The target is a glycosyltransferase from Bacteroidota.

Target sequence: MVDEALIIFIKNPVKGLVKTRLAKDIGEEQALAVYHKLLHHTREVALQVHAARYLFYADDSNYNDEWLASYFTKYCQQGDNLGSKMHHAFETVFGAGHSKAIIIGADCPSVTASHLNDACRQLDDYDVVIGPATDGGYYLLGMSALYPALFEQKSWSKPVLLEETKATCGNLGLSYYLLPTLTDIDDKDDLEREKPGWLR

Starting nanobody, numbered sequentially along the chain: QVQLQESGGGLVQAGGSLRLSCAASGSISSIYRMGWYRQAPGKEREFVAGINRRGITWYADSVKGRFTISRDNDTVYLQMNSLKPEDTAVYYCAAGVVRSPYGPTPYDYWGQGTQVTVSS

Folding the sequences together gives this model.
């Protein structure tokens, strides 16, 4: 068993149920197409990471999609909010015996395998690794042991999340490493700014 | 079992310097991090500085640039420069042992503390 776990949170790509803010600007069909491309990117990146791969679906797990079960262990997200869902996912992978774990979503078109592999390397030296998002949250969170306080009393989906997470590290005396800041795709402005050819 | 003994506290004028020491003894091979916390009267205990086995150091914002943590084998030091009355506190040495994947505490063992008083 490898020391590293990569946790990936996704939704099944169902029209009208994904990228709903983006869909307001460009329509549900185009928003779904963008989400498919983000999933493809995230899957290709994940396959280049030296880690055990754990895929958690926001809805029902799907054994007939492109996330082959030979490469991804599949679960459903469990919890009342994003914090409790992430807590459960980290608890699952640490319970399986991994000594380092990182989590990403499928919203960041510029994340690369180099970012993920660096996050895992930094966990040899730091307690926590954070990939900051331009919106004031993060695209990646990693830790070398389970710290439940990182998932408690946080302003999920708000621009203060990164600072709240850093403050928790400070209060617990945890070291943390910051990866480069990247942009998640949530609305039309994010899509316009990122404009990679493959995403359109 | 790990025992931690602080020394080097005392009274100092604002702008002065002190060096705290923390000697670890006992089952010290399992220590992967050490650090300093402080507690002022009427306040919660707060993190000051940490150091791990790889030599990575990190600091609370309130002490960055003024305090330096260092280690020589099983002894950890806190060099405190440009001291302010606000630094007045009992300073505690702390040690974290082998990481546990299930509900770890960052620091498992604590010293008795050493008083630092900075007069204006």
């Amino acid at each position: 068993m490898v020391d590293e776990a990569l946790i990936i949170f996704i939704k099944n790509p169902v029209k009208g149920l994904v990228k709903t803010r983006l869909a307001k600007d460009i329509g549900e069909e185009q928003a779904l197409a963008v989400y498919h491309k983000l999933l493809h990117h995230t899957r290709e990146v994940a396959l280049q990471v030296h880690a055990a791969r754990y895929l958690f679906y926001a809805d029902d797990s799907n054994y007939n999609d492109e996330w082959l079960a030979s490469y991804f262990t599949k679960y459903c997200q469990q919890g009342d909010n994003l914090g409790s869902k992430m807590h459960h996912a980290f608890e699952t992978v640490f319970g399986a015996g991994h000594s380092k774990a990182i989590i990403i979503g499928a919203d960041c078109p510029s994340v690369t395998a180099s970012h993920l592999n660096d996050a895992c390397r930094q966990l040899d030296d730091y307690d926590v690794v954070i990939g900051p998002a331009t919106d004031g949250g993060y695209y990646l969170l990693g830790m070398s042991a389970l710290y439940p306080a990182l998932f408690e009393q946080k302003s999920w989906s708000k621009p203060v999340l990164l600072e709240e997470t850093k403050a928790t590290c400070g209060n617990l005396g945890l070291s943390y490493y910051l990866l480069p800041t990247l942009t998640d795709i949530d609305d039309k402005d994010d899509l316009e700014r990122e404009k990679p050819g493959w995403l359109r | 079992q790990v025992q931690l003994q602080e020394s080097g506290g005392g009274l100092v004028q604002a702008g002065g310097s002190l060096r705290l020491s923390c000697a670890a003894s006992g089952s010290i091979s399992s220590i992967y991090r050490m650090g300093w916390y402080r507690q002022a009267p009427g306040k919660e205990r707060e993190f000051v500085a940490g150091i791990n086995r790889r030599g990575i150091t990190w600091y609370a914002d309130s002490v960055k640039g003024r305090f330096t943590i260092s280690r020589d084998n099983d002894t950890v030091y806190l060099q405190m420069n440009s001291l302010k009355p606000e630094d007045t506190a009992v300073y505690y040495c702390a040690a974290g042992v082998v990481r546990s994947p299930y509900g770890p505490t960052p620091y498992d063992y604590w010293g008795q503390g050493t008083q630092v008083t900075v007069s204006s």

All structures and binding effects here are computed predictions, not experimental measurements.

## Variant 1: Y32W/G103A/Y107F

The binder's Tyr32 (CDR1) grazes the target's Asp127. In CDR3, Gly103 brushes target Leu146, and Tyr107 lies against target Gly173, hydrogen-bonding to its backbone. True or false: this variant is predicted to outperform the starting design.

Result: True, and it becomes the best design so far. Trp32 grazes target Asp124 and Asp127, Ala103 still brushes Leu146, and Phe107 keeps the Gly173 packing without the hydrogen bond. These contacts do not explain the gain.

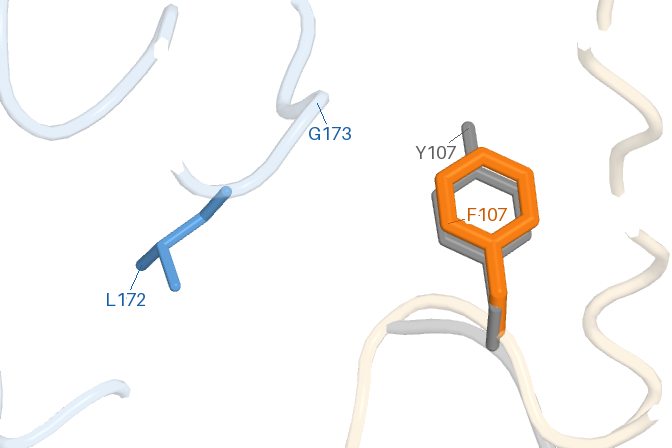
Y107F beside target Leu172 and Gly173, with the old side chain gray, the new one orange and target residues blue. Here and below, any dashes link polar atoms that lie close in one sampled model; the discussion ignores those that don't recur across predictions.

## Variant 2: I56V/P101A/P106G

The binder's Ile56 (CDR2) rests on target Asp125 and Tyr126. In CDR3, Pro101 meets target Phe94 and forms a backbone hydrogen bond with Leu146, while Pro106 sits against target Leu172 and Leu174. True or false: these mutations strengthen predicted binding.

Result: False; predicted binding weakens. Val56 keeps its partners, but Ala101 and Gly106 only skim the target. Removing the prolines may cost both nonpolar contact and loop rigidity.

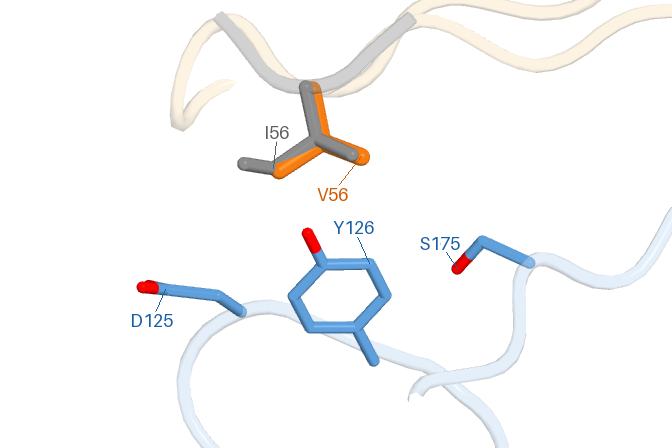
I56V with target Asp125, Tyr126 and Ser175.

## Variant 3: R99L/P101G/Y102G

In the binder's CDR3, Arg99 hydrogen-bonds to the backbone of target Leu123 and Asp124, Pro101 engages target Phe94 and Leu146, and Tyr102 grazes target Phe94 and Gly95. Does the variant gain or lose predicted affinity?

Result: It loses a great deal of predicted affinity. Leu99 and Gly101 have no lasting contacts, and Gly102 just reaches target Leu146. Leucine cannot donate arginine's side-chain hydrogen bonds, and adjacent glycines probably loosen the loop.

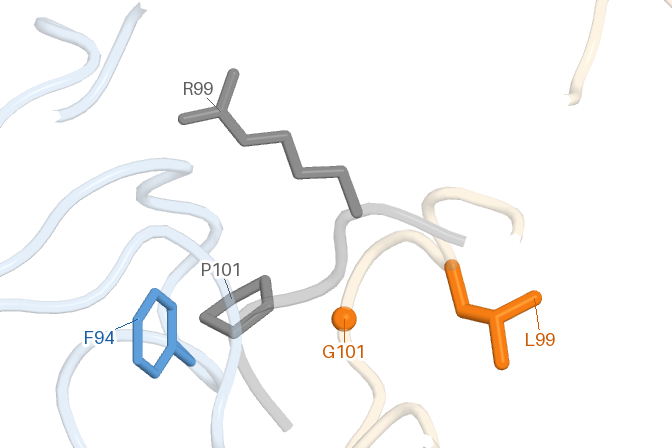
R99L/P101G near target Phe94, with the old binder laid onto the new pose.

## Variant 4: P104G

The binder's Pro104 (CDR3) only lightly touches target Leu146 and Tyr147. Is predicted binding better after P104G, or not?

Result: It is predicted to be far worse, and the complex cannot be modelled reliably. Since the proline contributes so little contact, glycine's flexibility may be what unsettles the loop.

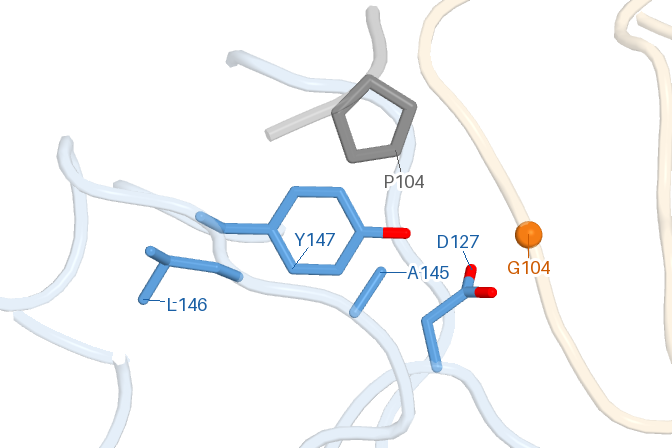
P104G, laid onto the earlier design's pose, near target Leu146 and Tyr147.

## Variant 5: W58Y/Y102T/P104F

The binder's Trp58 (CDR2) covers target Gly173, Leu174 and Ser175 and hydrogen-bonds to the Gly173 backbone. Binder Tyr102 grazes target Phe94 and Gly95, and Pro104 grazes target Leu146 and Tyr147. What are these mutations likely to do to binding?

Result: They are predicted to diminish it greatly. No dependable pose emerges, so the cause is uncertain, though losing tryptophan's broad ring is a plausible contributor.

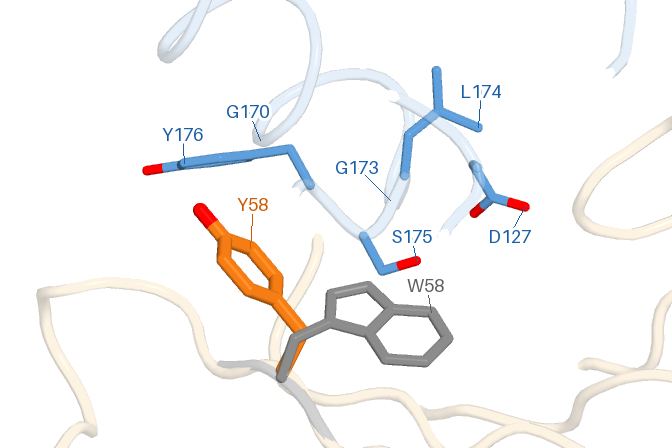
W58Y, laid onto the earlier design's pose, near target Gly173, Leu174 and Ser175.

## Variant 6: W32R/S100T/P104L

These binder residues all make faint contacts: Trp32 with target Asp124 and Asp127, Ser100 (CDR3) with target Ala145, and Pro104 with target Leu146 and Tyr147. Do the mutations reduce the binder's predicted hold?

Result: No, the predicted hold is about the same. Arg32 finds no stable partner, Thr100 brushes Ala145 and Leu104 brushes Tyr147. In this combination, position 104 can do without proline, although neither glycine nor the variant containing phenylalanine fared well.

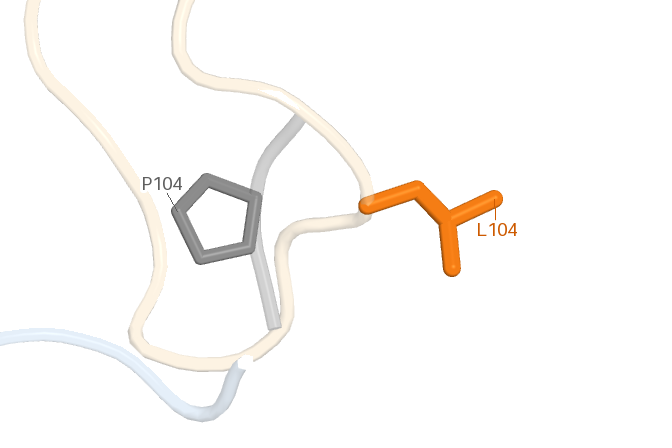
P104L, with the old binder laid onto the new pose and no target residue close enough to draw.

## Variant 7: P106F

The binder's Pro106 nestles against target Leu172 and Leu174. True or false: P106F is predicted to outperform the best design so far.

Result: False, it is predicted to underperform by a wide margin. Phe106 meets target Tyr147 and Leu174 but gives up Leu172, while binder Tyr102 settles against target Gly95. This nonpolar patch seems to suit proline's compact, rigid ring better than a bulky aromatic one.

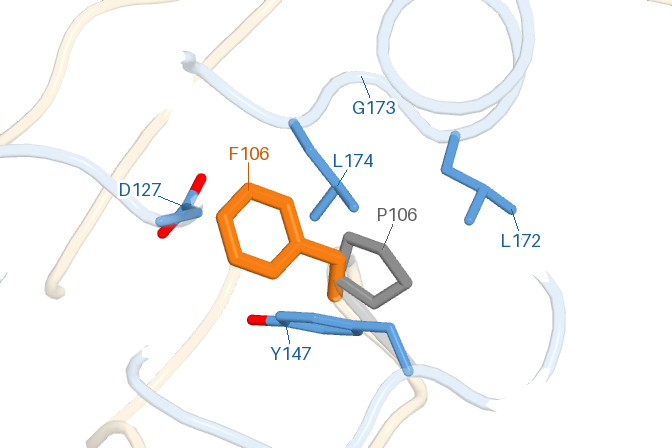
P106F among target Tyr147, Leu172 and Leu174.

## Variant 8: R54G/W58N/F107Y

The binder's Arg54 (CDR2) forms a salt bridge with target Asp125 and a hydrogen bond to the Asp124 backbone. Binder Trp58 spans target Gly173 to Ser175, and Phe107 rests on Gly173. True or false: these mutations strengthen predicted binding.

Result: False; predicted binding declines. Gly54 loses contact, Asn58 keeps the Gly173 hydrogen bond but packs only against Ser175, and Tyr107 skims target Leu172 and Gly173. The lost charge pair and reduced ring contact could both matter.

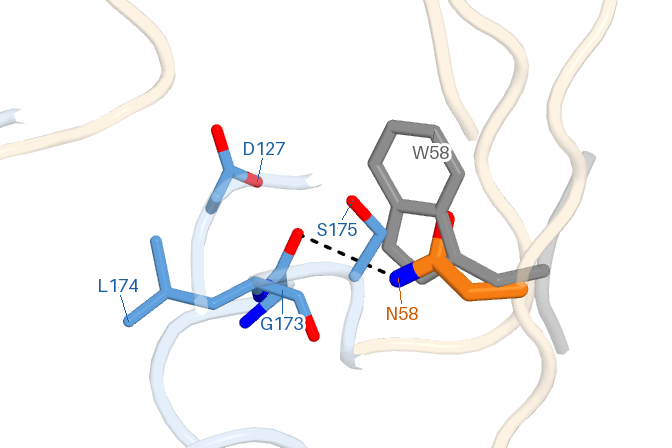
W58N with target Gly173, Leu174 and Ser175.

## Variant 9: R99E/Y102V/F107T

The binder's Arg99 bonds to the backbone of target Leu123 and Asp124, Tyr102 grazes target Phe94 and Gly95, and Phe107 lies on target Gly173. Does predicted affinity rise or fall?

Result: Predicted affinity falls sharply. Val102 keeps the faint contacts, but Glu99 and Thr107 disengage, and binder Pro106 loses target Leu172 and Leu174. Nearby target aspartates probably repel glutamate, and threonine may be too small to replace the ring.

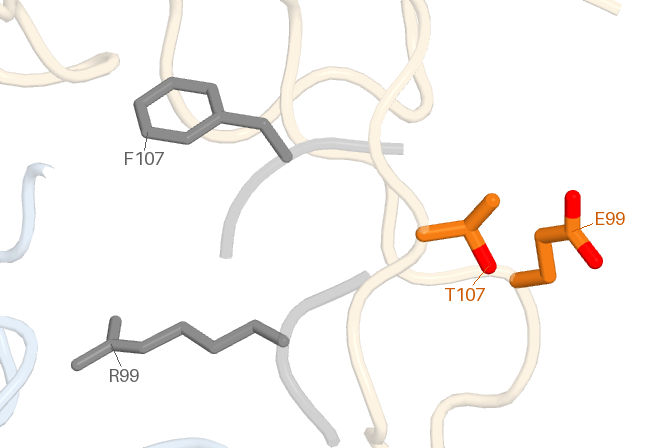
R99E/F107T, with the old binder laid onto the new pose and no target residue near enough to show.

## Variant 10: S100Q

The binder's Ser100 just reaches target Ala145. Does S100Q make predicted binding better, or not?

Result: Not better; predicted binding is essentially unchanged, so the mutation is not kept. Gln100 makes the same faint contact, suggesting that this side chain contributes little.

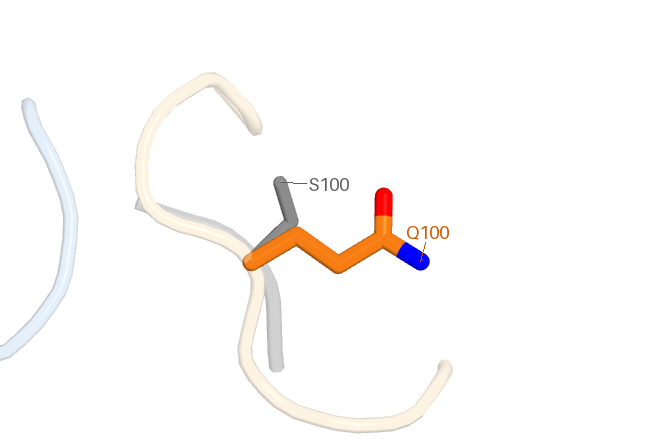
S100Q, with no target residue close enough to draw.

## Variant 11: I56L/S100L/P101Q

The binder's Ile56 rests on target Asp125 and Tyr126, and Ser100 brushes target Ala145. Binder Pro101 meets target Phe94 and bonds, backbone to backbone, with Leu146. What effect on binding should we expect?

Result: The mutations are predicted to enhance it, giving a new best design so far. Leu56 rests on Tyr126 and Leu100 still brushes Ala145. Gln101 keeps proline's contacts and adds a hydrogen bond to the Phe94 backbone. Binder Tyr102 now packs against target Leu146 and Pro148, and binder Ala103 against target Tyr147. A better-seated CDR3 may explain the gain, though no single mutation can be credited.

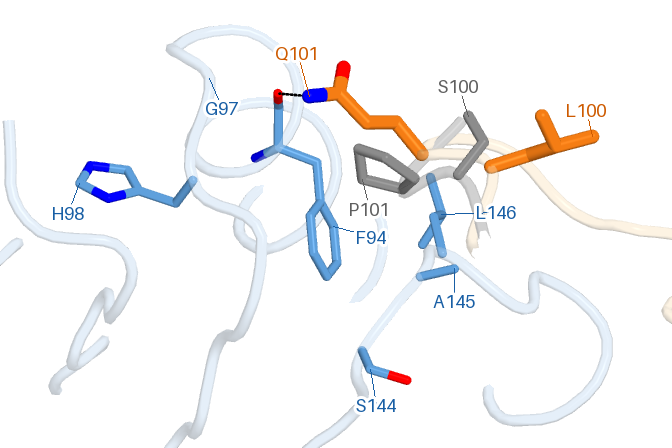
S100L/P101Q near target Phe94, Ala145 and Leu146.

## Variant 12: Q101A

The binder's Gln101 touches target Phe94 and hydrogen-bonds to the backbones of Phe94 and Leu146. Does Q101A weaken the predicted hold?

Result: No, the predicted hold is about equal, and Gln101 stays. Ala101 loses Phe94 but keeps the backbone bond to Leu146, so the glutamine side chain appears dispensable.

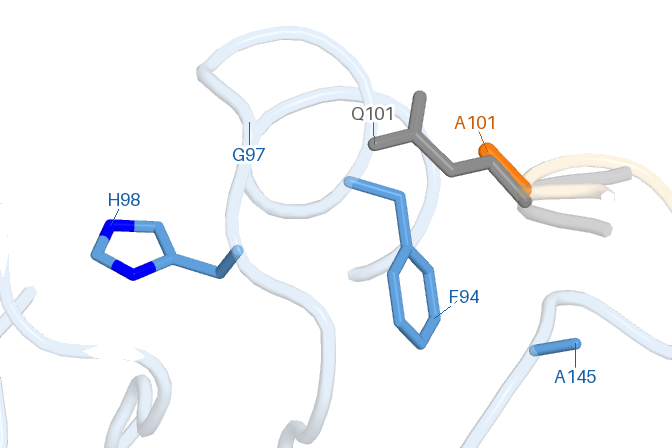
Q101A near target Phe94, Gly97, His98 and Ala145.

## Variant 13: F107W

The binder's Phe107 lies against target Gly173. True or false: F107W is predicted to outperform the best design so far.

Result: True, and the mutation is carried forward. Trp107 stays on Gly173 and adds a hydrogen bond to the backbone of target Leu172. Glycine leaves room for a flat ring, and tryptophan's ring NH supplies a donor that phenylalanine lacks, which probably accounts for the gain.

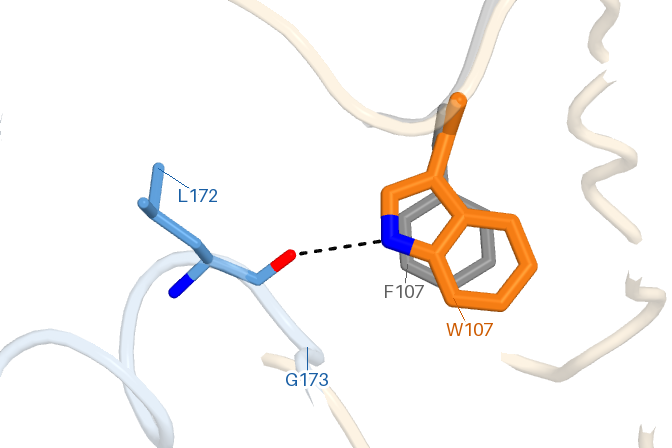
F107W with target Leu172 and Gly173.

## Variant 14: R99V/A103P/P106N

The binder's Arg99 now forms a salt bridge with target Asp127 and touches Ser144. Binder Ala103 bonds backbone to backbone with target Leu146 and leans on Tyr147, while Pro106 sits against target Tyr147, Leu172 and Leu174. True or false: these mutations strengthen predicted binding.

Result: False; predicted binding is much weaker. Val99 and Asn106 make no persistent contacts, Pro103 only grazes Ser144, and binder Tyr102 loses target Pro148. Losing a charge pair, a backbone bond and nonpolar packing together probably unseats CDR3.

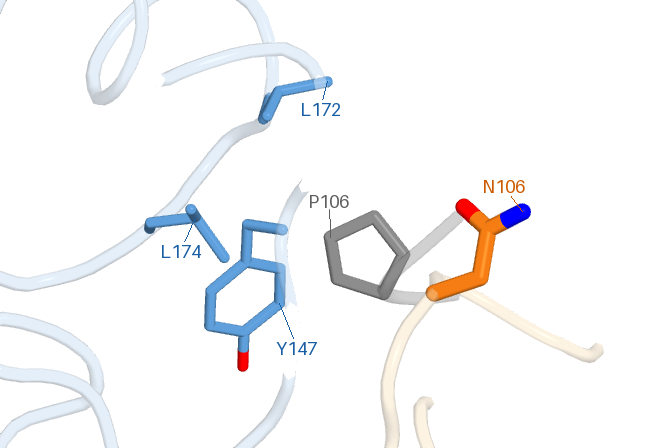
P106N near target Tyr147, Leu172 and Leu174.

## Variant 15: L56F

The binder's Leu56 rests on target Tyr126. Does L56F gain or lose predicted affinity?

Result: It loses predicted affinity heavily. Phe56 still meets Tyr126, but binder Pro106 loses target Tyr147. The larger ring may shift the binder, though the contacts hardly explain so large a drop.

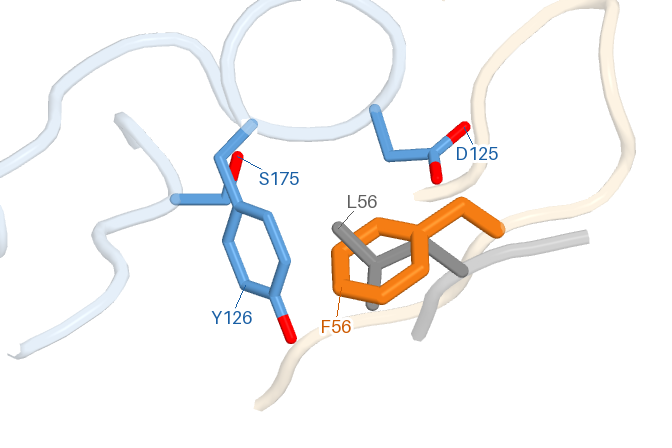
L56F with target Asp125, Tyr126 and Ser175.

## Variant 16: R33K/R99K/A103P

The binder's Arg33 (CDR1) and Arg99 both form salt bridges with target Asp127, and Arg99 touches Ser144. Binder Ala103 engages target Tyr147 and the Leu146 backbone. Is predicted binding better after these mutations, or not?

Result: No, it is predicted to be worse. Lys33 keeps its salt bridge, but Lys99 instead rests on target Ala145. Pro103 merely brushes Leu146, and binder Tyr102 loses target Pro148. Proline has no backbone NH to donate, which may explain the missing Leu146 bond.

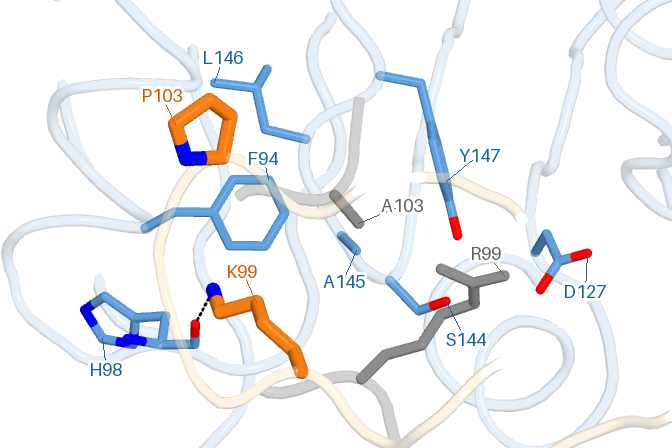
R99K/A103P near target Asp127, Ala145, Leu146 and Tyr147.

## What this target wants

The overall best is variant 13, carrying Y32W/I56L/S100L/P101Q/G103A/Y107W. It is predicted to bind far better than the start, with a confidently modelled interface.

Final sequence: QVQLQESGGGLVQAGGSLRLSCAASGSISSIWRMGWYRQAPGKEREFVAGINRRGLTWYADSVKGRFTISRDNDTVYLQMNSLKPEDTAVYYCAAGVVRLQYAPTPWDYWGQGTQVTVSS

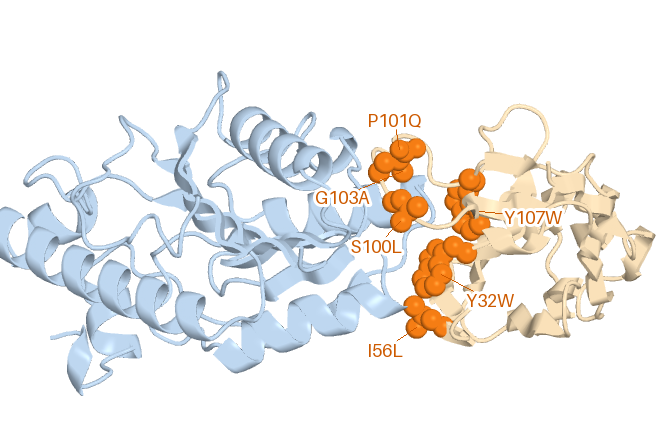
The final complex, with the target pale blue, the binder pale orange and side chains that differ from the start as orange spheres.

The predictions favor positive charge facing the target's aspartates: binder Arg33 and Arg99 at Asp127, and Arg54 at Asp125, whose backbone also bonds to binder Asn52. Along target Leu172 to Ser175, they favor aromatic side chains that pack flat or bond to exposed backbone, namely binder Trp58 and Trp107, supported by framework Tyr37 and Phe47.

The favored CDR3 sets Tyr102 against target Leu146 and Pro148, a small Ala103 against Tyr147 and the Leu146 backbone, and a compact Pro106 against Tyr147, Leu172 and Leu174. Binder position 56 suits an aliphatic side chain such as leucine against target Tyr126, while positions 32, 100 and 101 appear more tolerant.

The clearest things to avoid in the binder, judging by single mutations, are phenylalanine at 56 or 106 and glycine at 104. Replacing Arg99 or Trp58, or putting proline at 103, also accompanies weaker predicted binding, though always alongside other mutations.